Nanobody mutations at the ECT2 interface, step by step

The target is protein ECT2 from Gnathostomata, the jawed vertebrates, and the binder is a nanobody.

Target sequence: MHHHHHHSSGRENLYFQGVPPFQDCILSFLGFSDEEKTNMEEMTEMQGGKYLPLGDERCTHLVVEENIVKDLPFEPSKKLYVVKQEWFWGSIQMDARAGETMYLYEKANTPE

Starting binder sequence: EVQLVESGGGLVQAGGSLRLSCVASGIIVEITPLAWYRQPPGNERDWVATIYGGLTRYADSVKGRFTVSRDNAKNTLYLQMNSLEPEDTATYYCWDPSRRIWGQGTLVTVSS

Every structure and every effect on binding described here comes from computation, not from an experiment. Residues are numbered sequentially along each chain as shown, not by an antibody scheme.

The first step makes the mutations T32→S/A59→R/P97→V, and together they are computed to be strongly unfavorable. In the parent sequence, T32 in CDR1 hydrogen-bonds to target Q93, P97 in CDR3 lies against target W89, and A59 in CDR2 only grazes target E35. With the three changes the model no longer places the binder confidently, so there are no new contacts to interpret. Because the mutations arrive together, none can be singled out. The parent sequence stays as it was.

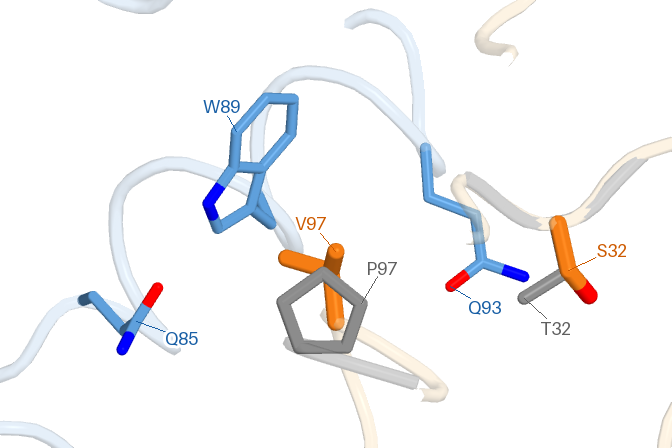
Binder mutations P97→V and T32→S laid onto the earlier pose, with old side chains in gray, new ones in orange and target residues Q85, W89 and Q93 in blue. Dashes in these pictures mark polar contacts in a single prediction; the discussion ignores those that don't recur across predictions.

The next step is G53→K, in CDR2, and it is computed to be favorable. The contacts do not show why: neither the glycine nor the lysine has a steady contact with the target in this model. The one gain is nearby, where binder T50 picks up a hydrogen bond to target N39. A positive charge may simply suit a target surface with many acidic residues. K53 is carried forward into the parent sequence.

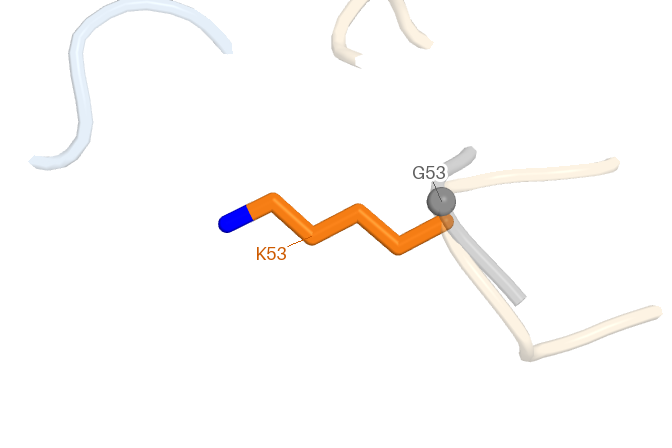
Binder mutation G53→K in CDR2, with no target residue close enough to be drawn.

Now take P33→V/R99→N/R100→K, one mutation in CDR1 and two in CDR3. The combination is computed to be unfavorable. V33 still lies against target W89 and its backbone hydrogen-bonds to target Q93, but it no longer touches I92. N99 loses the hydrogen bond that R99 made to Q93, and T32 loses its own bond to the same residue. K100 keeps the salt bridges to target E66 and E86. Fewer polar links to Q93 may contribute, but the step cannot say which mutation is responsible. None is kept.

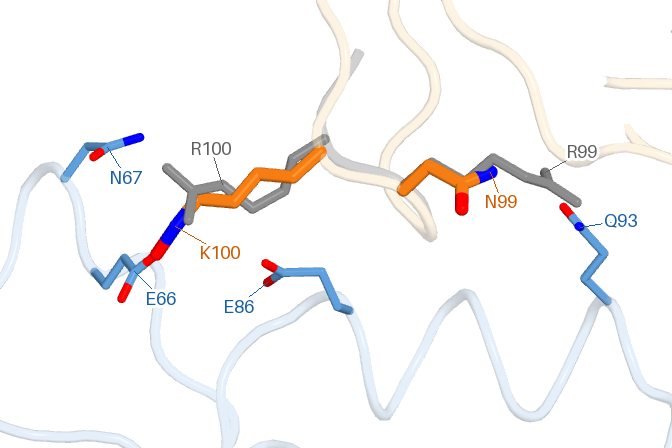
Binder mutations R100→K and R99→N in CDR3, near target residues E66, N67, E86 and Q93.

R100→K is then tried alone, and by itself it is computed to be unfavorable. Both side chains are positively charged, and the lysine keeps the salt bridges to target E66 and E86 as well as the contact along E86. It even loses the arginine's closeness to target K84, a like charge. The listed contacts therefore do not explain the result. R100 remains in the parent sequence.

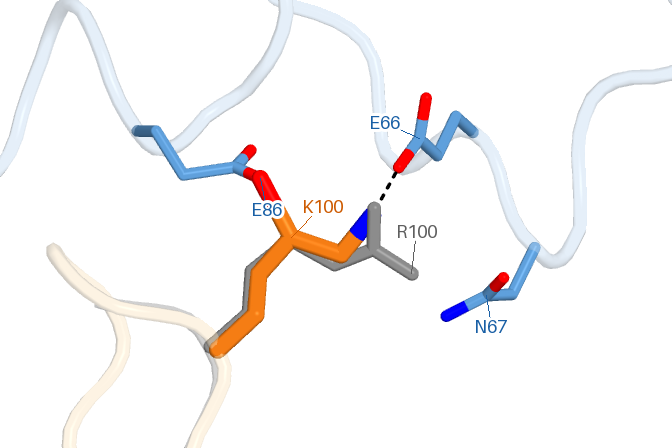
Binder mutation R100→K in CDR3, near target residues E66, N67 and E86.

The following step combines L55→G/S98→V/R100→K, and the set is computed to be strongly favorable. L55, in CDR2, gives up its contact with target M46, and G55 makes none of its own. In CDR3, S98 touches W89 and hydrogen-bonds to Q93; V98 trades that bond for nonpolar contact with W89, G90 and Q93. K100 keeps its salt bridges. Elsewhere, binder R57 gains a hydrogen bond to N39 and contact with M43, while T32, T50 and Y52 each lose a hydrogen bond. A nonpolar valine plausibly suits the tryptophan, but L55→G and S98→V are not separated here. R100→K was unfavorable alone in the earlier parent, so it is not an obvious source of the gain. All three enter the parent sequence.

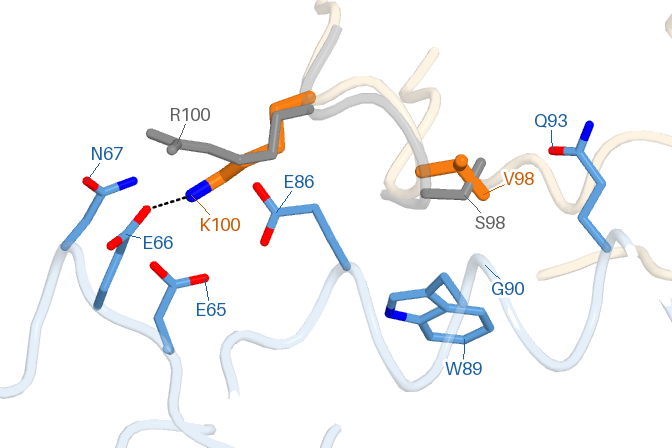
Binder mutations R100→K and S98→V in CDR3, near target residues E65, E66, N67, E86, W89, G90 and Q93.

With P33→D, attention returns to CDR1. This mutation is computed to be strongly unfavorable. P33 rests against target W89 and Q93 in the parent sequence; with aspartate there, the model finds no placement it can trust. A likely reason is that a charged side chain is poorly suited to a spot beside a large aromatic ring. P33 stays.

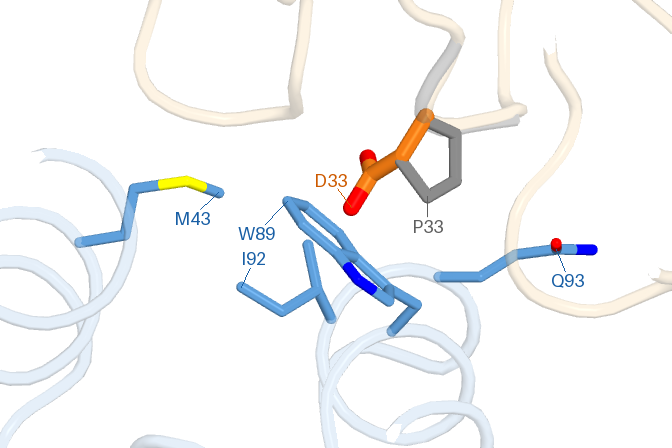
Binder mutation P33→D laid onto the earlier pose, near target residues M43, W89, I92 and Q93.

R57→Q tests a CDR2 residue that does several jobs at once. The outcome is computed to be strongly unfavorable. R57 forms a salt bridge with target E42, hydrogen-bonds to N39 and touches N39, E42 and M43. Glutamine is polar but uncharged, so it cannot replace the salt bridge, which probably matters here. The variant has no reliable modelled pose, and R57 is retained.

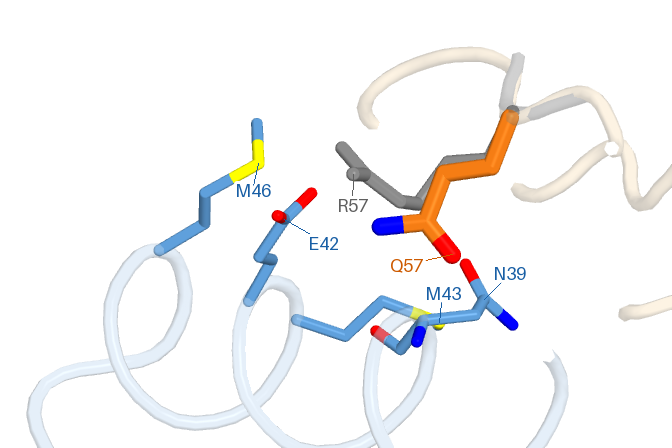
Binder mutation R57→Q laid onto the earlier pose, near target residues N39, E42, M43 and M46.

Next come P33→S/R57→E/P97→K, spread over all three CDRs, and as a group they are computed to be strongly unfavorable. The parent residues P33 and P97 both lie against target W89, and R57 pairs with E42. Glutamate at position 57 would put a negative charge where the target already has one, a plausible source of repulsion. Still, the binder's position is again uncertain in the model, and the three effects cannot be divided. The parent sequence is unchanged.

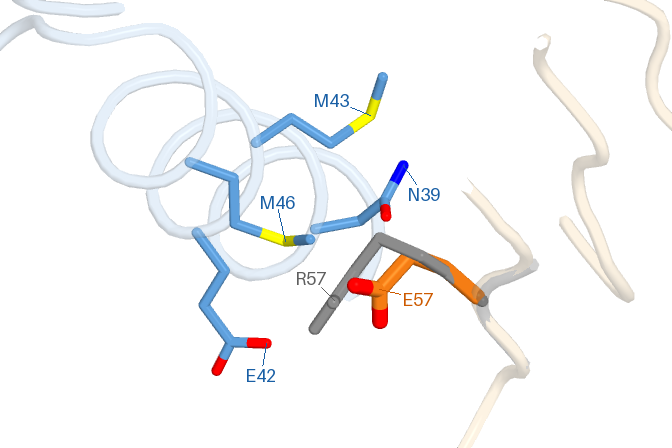
Binder mutation R57→E laid onto the earlier pose, near target residues N39, E42, M43 and M46.

R57→L asks what a nonpolar side chain does at the same CDR2 position. It is computed to be strongly unfavorable. Leucine could in principle suit target M43, but it has no charge to offer E42 and no polar group for N39. That loss is the likeliest explanation, though the model gives no dependable pose from which to check it. R57 stays in place.

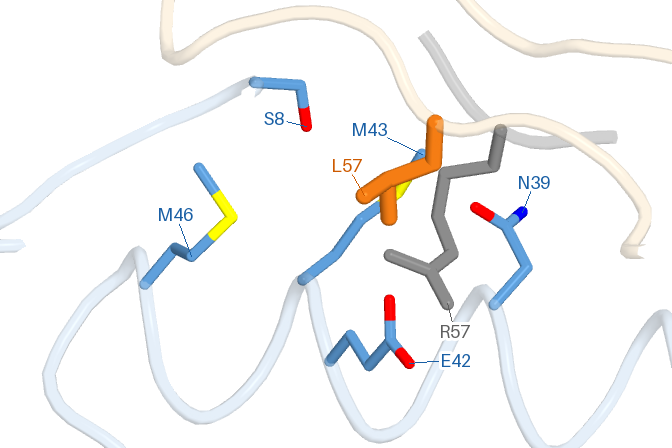
Binder mutation R57→L in CDR2, near target residues S8, N39, E42, M43 and M46.

A59→N changes a small CDR2 residue at the edge of the interface, and it is computed to be strongly unfavorable. A59 makes only slight contact with target E35, so little direct binding is there to lose. Asparagine is larger and polar, and it may not fit the space available, but without a confident pose this remains a guess. A59 is kept.

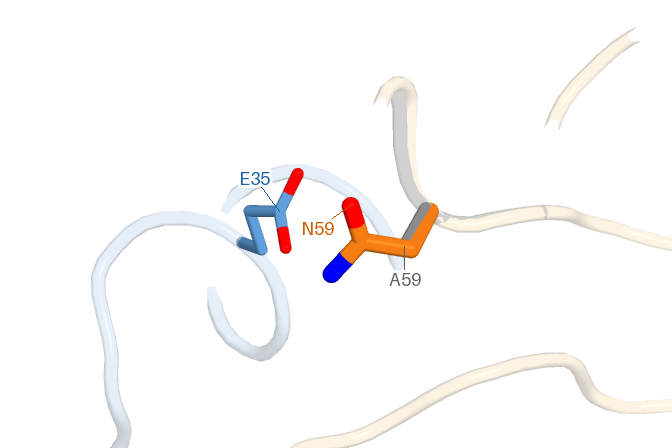
Binder mutation A59→N laid onto the earlier pose, near target residue E35.

A59→Y places a much bigger, aromatic side chain at the same position. This too is computed to be strongly unfavorable, and the model once more fails to settle on a pose. Since alanine has only its light touch on target E35, the size of the newcomer is a more plausible problem than any lost contact. The parent sequence keeps A59.

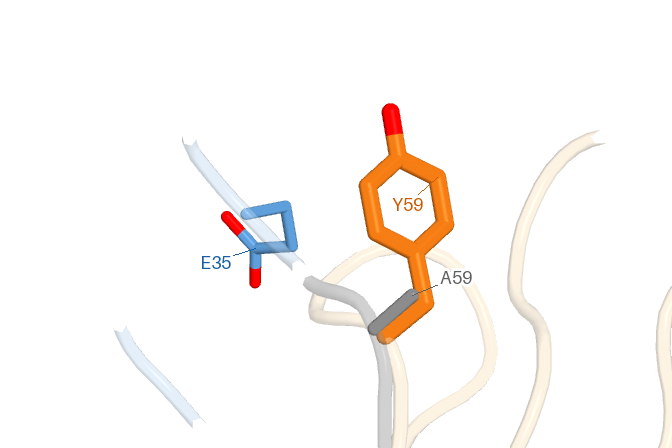
Binder mutation A59→Y in CDR2, near target residue E35.

In CDR3, P97→W is computed to be strongly unfavorable, even though this time there are plenty of contacts to read. P97 touches only target W89, whereas W97 reaches E36, N39, M43 and W89. The binder shifts as a whole, however: Y37 loses its hydrogen bond to E36, and W47 loses its contact with that residue. The bulk of tryptophan probably forces the move, and the new contacts evidently do not compensate in the prediction. P97 remains.

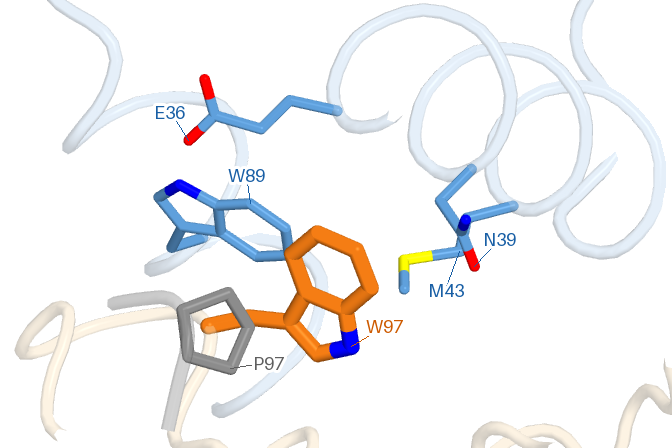
Binder mutation P97→W, with the old binder laid onto the new pose, near target residues E36, N39, M43 and W89.

T50→G/Y52→Q/A59→L alters three CDR2 residues together, and the result is computed to be strongly unfavorable. T50 sits against target W89, and Y52 against M43 and I92. Glycine removes a side chain, and glutamine replaces an aromatic ring with a polar chain, so nonpolar contact is probably lost. No confident pose survives to confirm this, and A59→L may also contribute. All three parent residues stay.

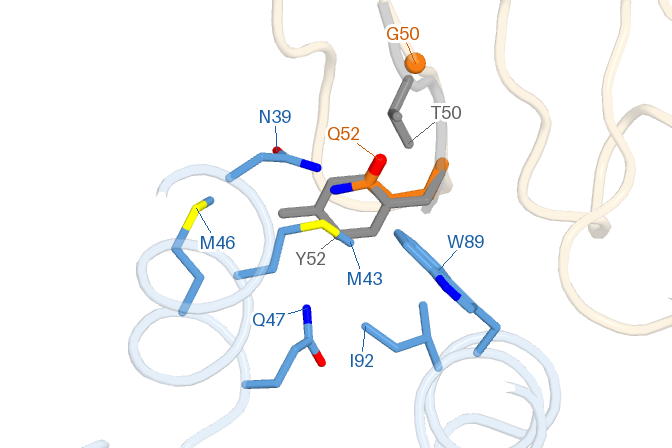
Binder mutations Y52→Q and T50→G laid onto the earlier pose, near target residues N39, M43, M46, Q47, W89 and I92.

P33→V, seen earlier only in company, is now made alone in CDR1, and here it is computed to be favorable. P33 contacts target W89 and Q93; V33 keeps both, adds I92, and forms a backbone hydrogen bond to Q93. Some contacts fade in exchange, as V98 no longer touches Q93 and R99 loses its hydrogen bond to it. A nonpolar side chain beside W89 and I92 is a reasonable explanation for the gain. V33 joins the parent sequence.

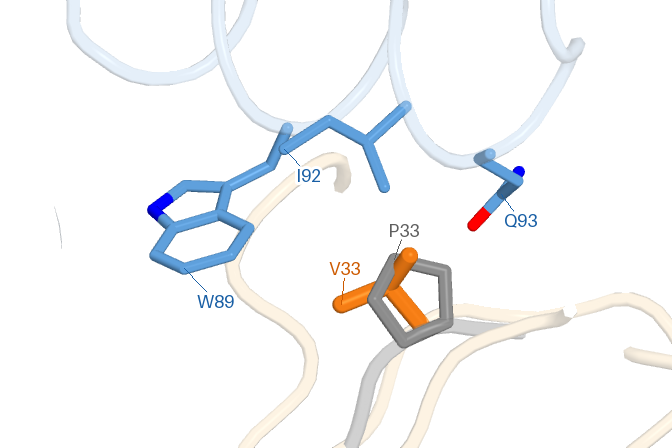
Binder mutation P33→V in CDR1, near target residues W89, I92 and Q93.

The mutations R57→F/A59→K/K100→D are tried together and are computed to be strongly unfavorable. F57 touches target N39, M43 and M46 but gives up the salt bridge to E42. K59 gains a salt bridge with E35. D100 replaces the salt bridges to E66 and E86 with a negative charge close to E86. Losing favorable charge pairs and adding a repulsive one plausibly outweighs the gain at position 59, though the individual shares are unknown. The parent sequence stands.

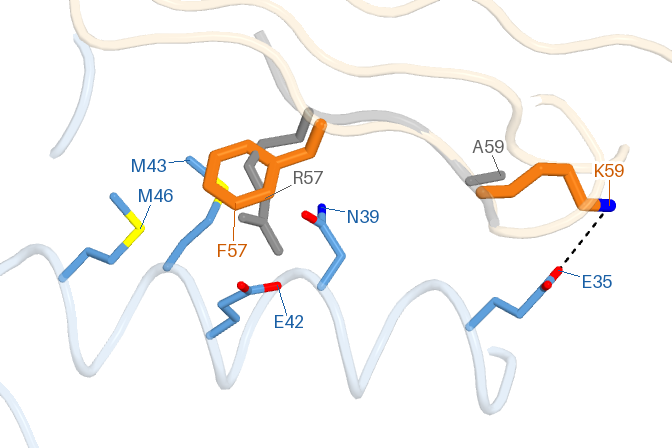
Binder mutations R57→F and A59→K in CDR2, near target residues E35, N39, E42, M43 and M46.

K100→A removes the charged side chain from this CDR3 position, and it is computed to be neither favorable nor unfavorable, leaving the prediction about level. A100 loses the salt bridges to target E66 and E86 and has only a faint contact with E86. Meanwhile binder W95 gains contact with Q85, and V98 with Q93, which may offset the loss. K100 is kept.

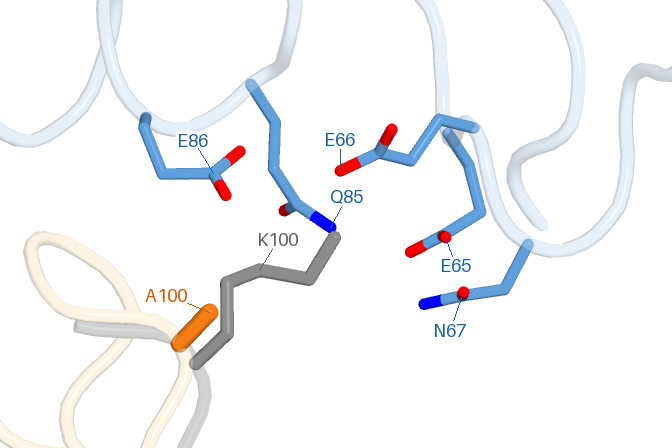
Binder mutation K100→A in CDR3, near target residues E65, E66, N67, Q85 and E86.

R57→P is computed to be unfavorable, though not as severely as the other replacements made alone at this position. P57 still touches target N39, but the hydrogen bond to N39, the contact with M43 and the salt bridge to E42 are gone. Proline is shorter and uncharged, which fits those losses. R57 stays.

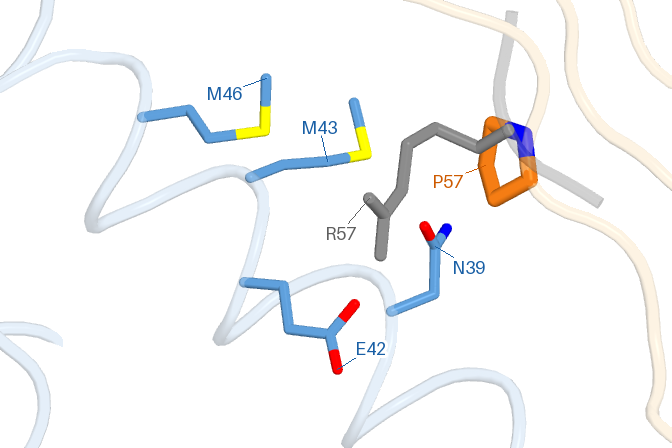
Binder mutation R57→P in CDR2, near target residues N39, E42, M43 and M46.

The best design overall is therefore the parent sequence that holds P33→V, G53→K, L55→G, S98→V and R100→K, and it is computed to be strongly favorable relative to the starting binder.

Final binder sequence: EVQLVESGGGLVQAGGSLRLSCVASGIIVEITVLAWYRQPPGNERDWVATIYKGGTRYADSVKGRFTVSRDNAKNTLYLQMNSLEPEDTATYYCWDPVRKIWGQGTLVTVSS

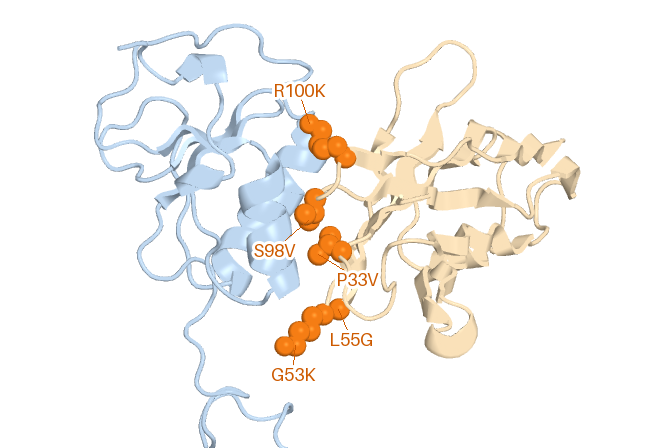
The whole final complex, with the target in pale blue, the binder in pale orange and the side chains that differ from the start as orange spheres.

What does this target want from a binder? The predictions favor a nonpolar patch around target W89 with charge pairs around it. At position 33, valine suits W89 and I92, while aspartate does not; proline is workable. At 98, valine offers nonpolar contact with W89 and G90, but its benefit was never separated from that of L55→G. At 97, the predictions favor keeping the compact proline, since tryptophan displaces the binder; valine and lysine were tried only in groups.

Position 57 needs arginine, which is long, positively charged and able to serve both E42 and N39. Glutamine, leucine and proline each fare worse alone, and the groups containing glutamate or phenylalanine do too. Position 59 is best left as alanine: asparagine and tyrosine fail in the predictions on their own, and arginine, leucine and lysine do so in company. T50 and Y52 supply contact with W89, M43 and I92, but they were changed only together with A59, so their separate importance is unproven.

Positive charge calls for more caution. K53 is favored, and in the final model it forms a salt bridge with target D95, although that contact was absent when the mutation was first made. At position 100, lysine pairs with E66 and E86, yet alanine does about as well, so these salt bridges seem to add little. Aspartate there is best avoided on grounds of charge, though it was tested only in a group. The broad advice is to keep nonpolar side chains at W89, keep arginine facing E42, avoid bulk at 59 and 97, and avoid adding negative charge beside the target's glutamates.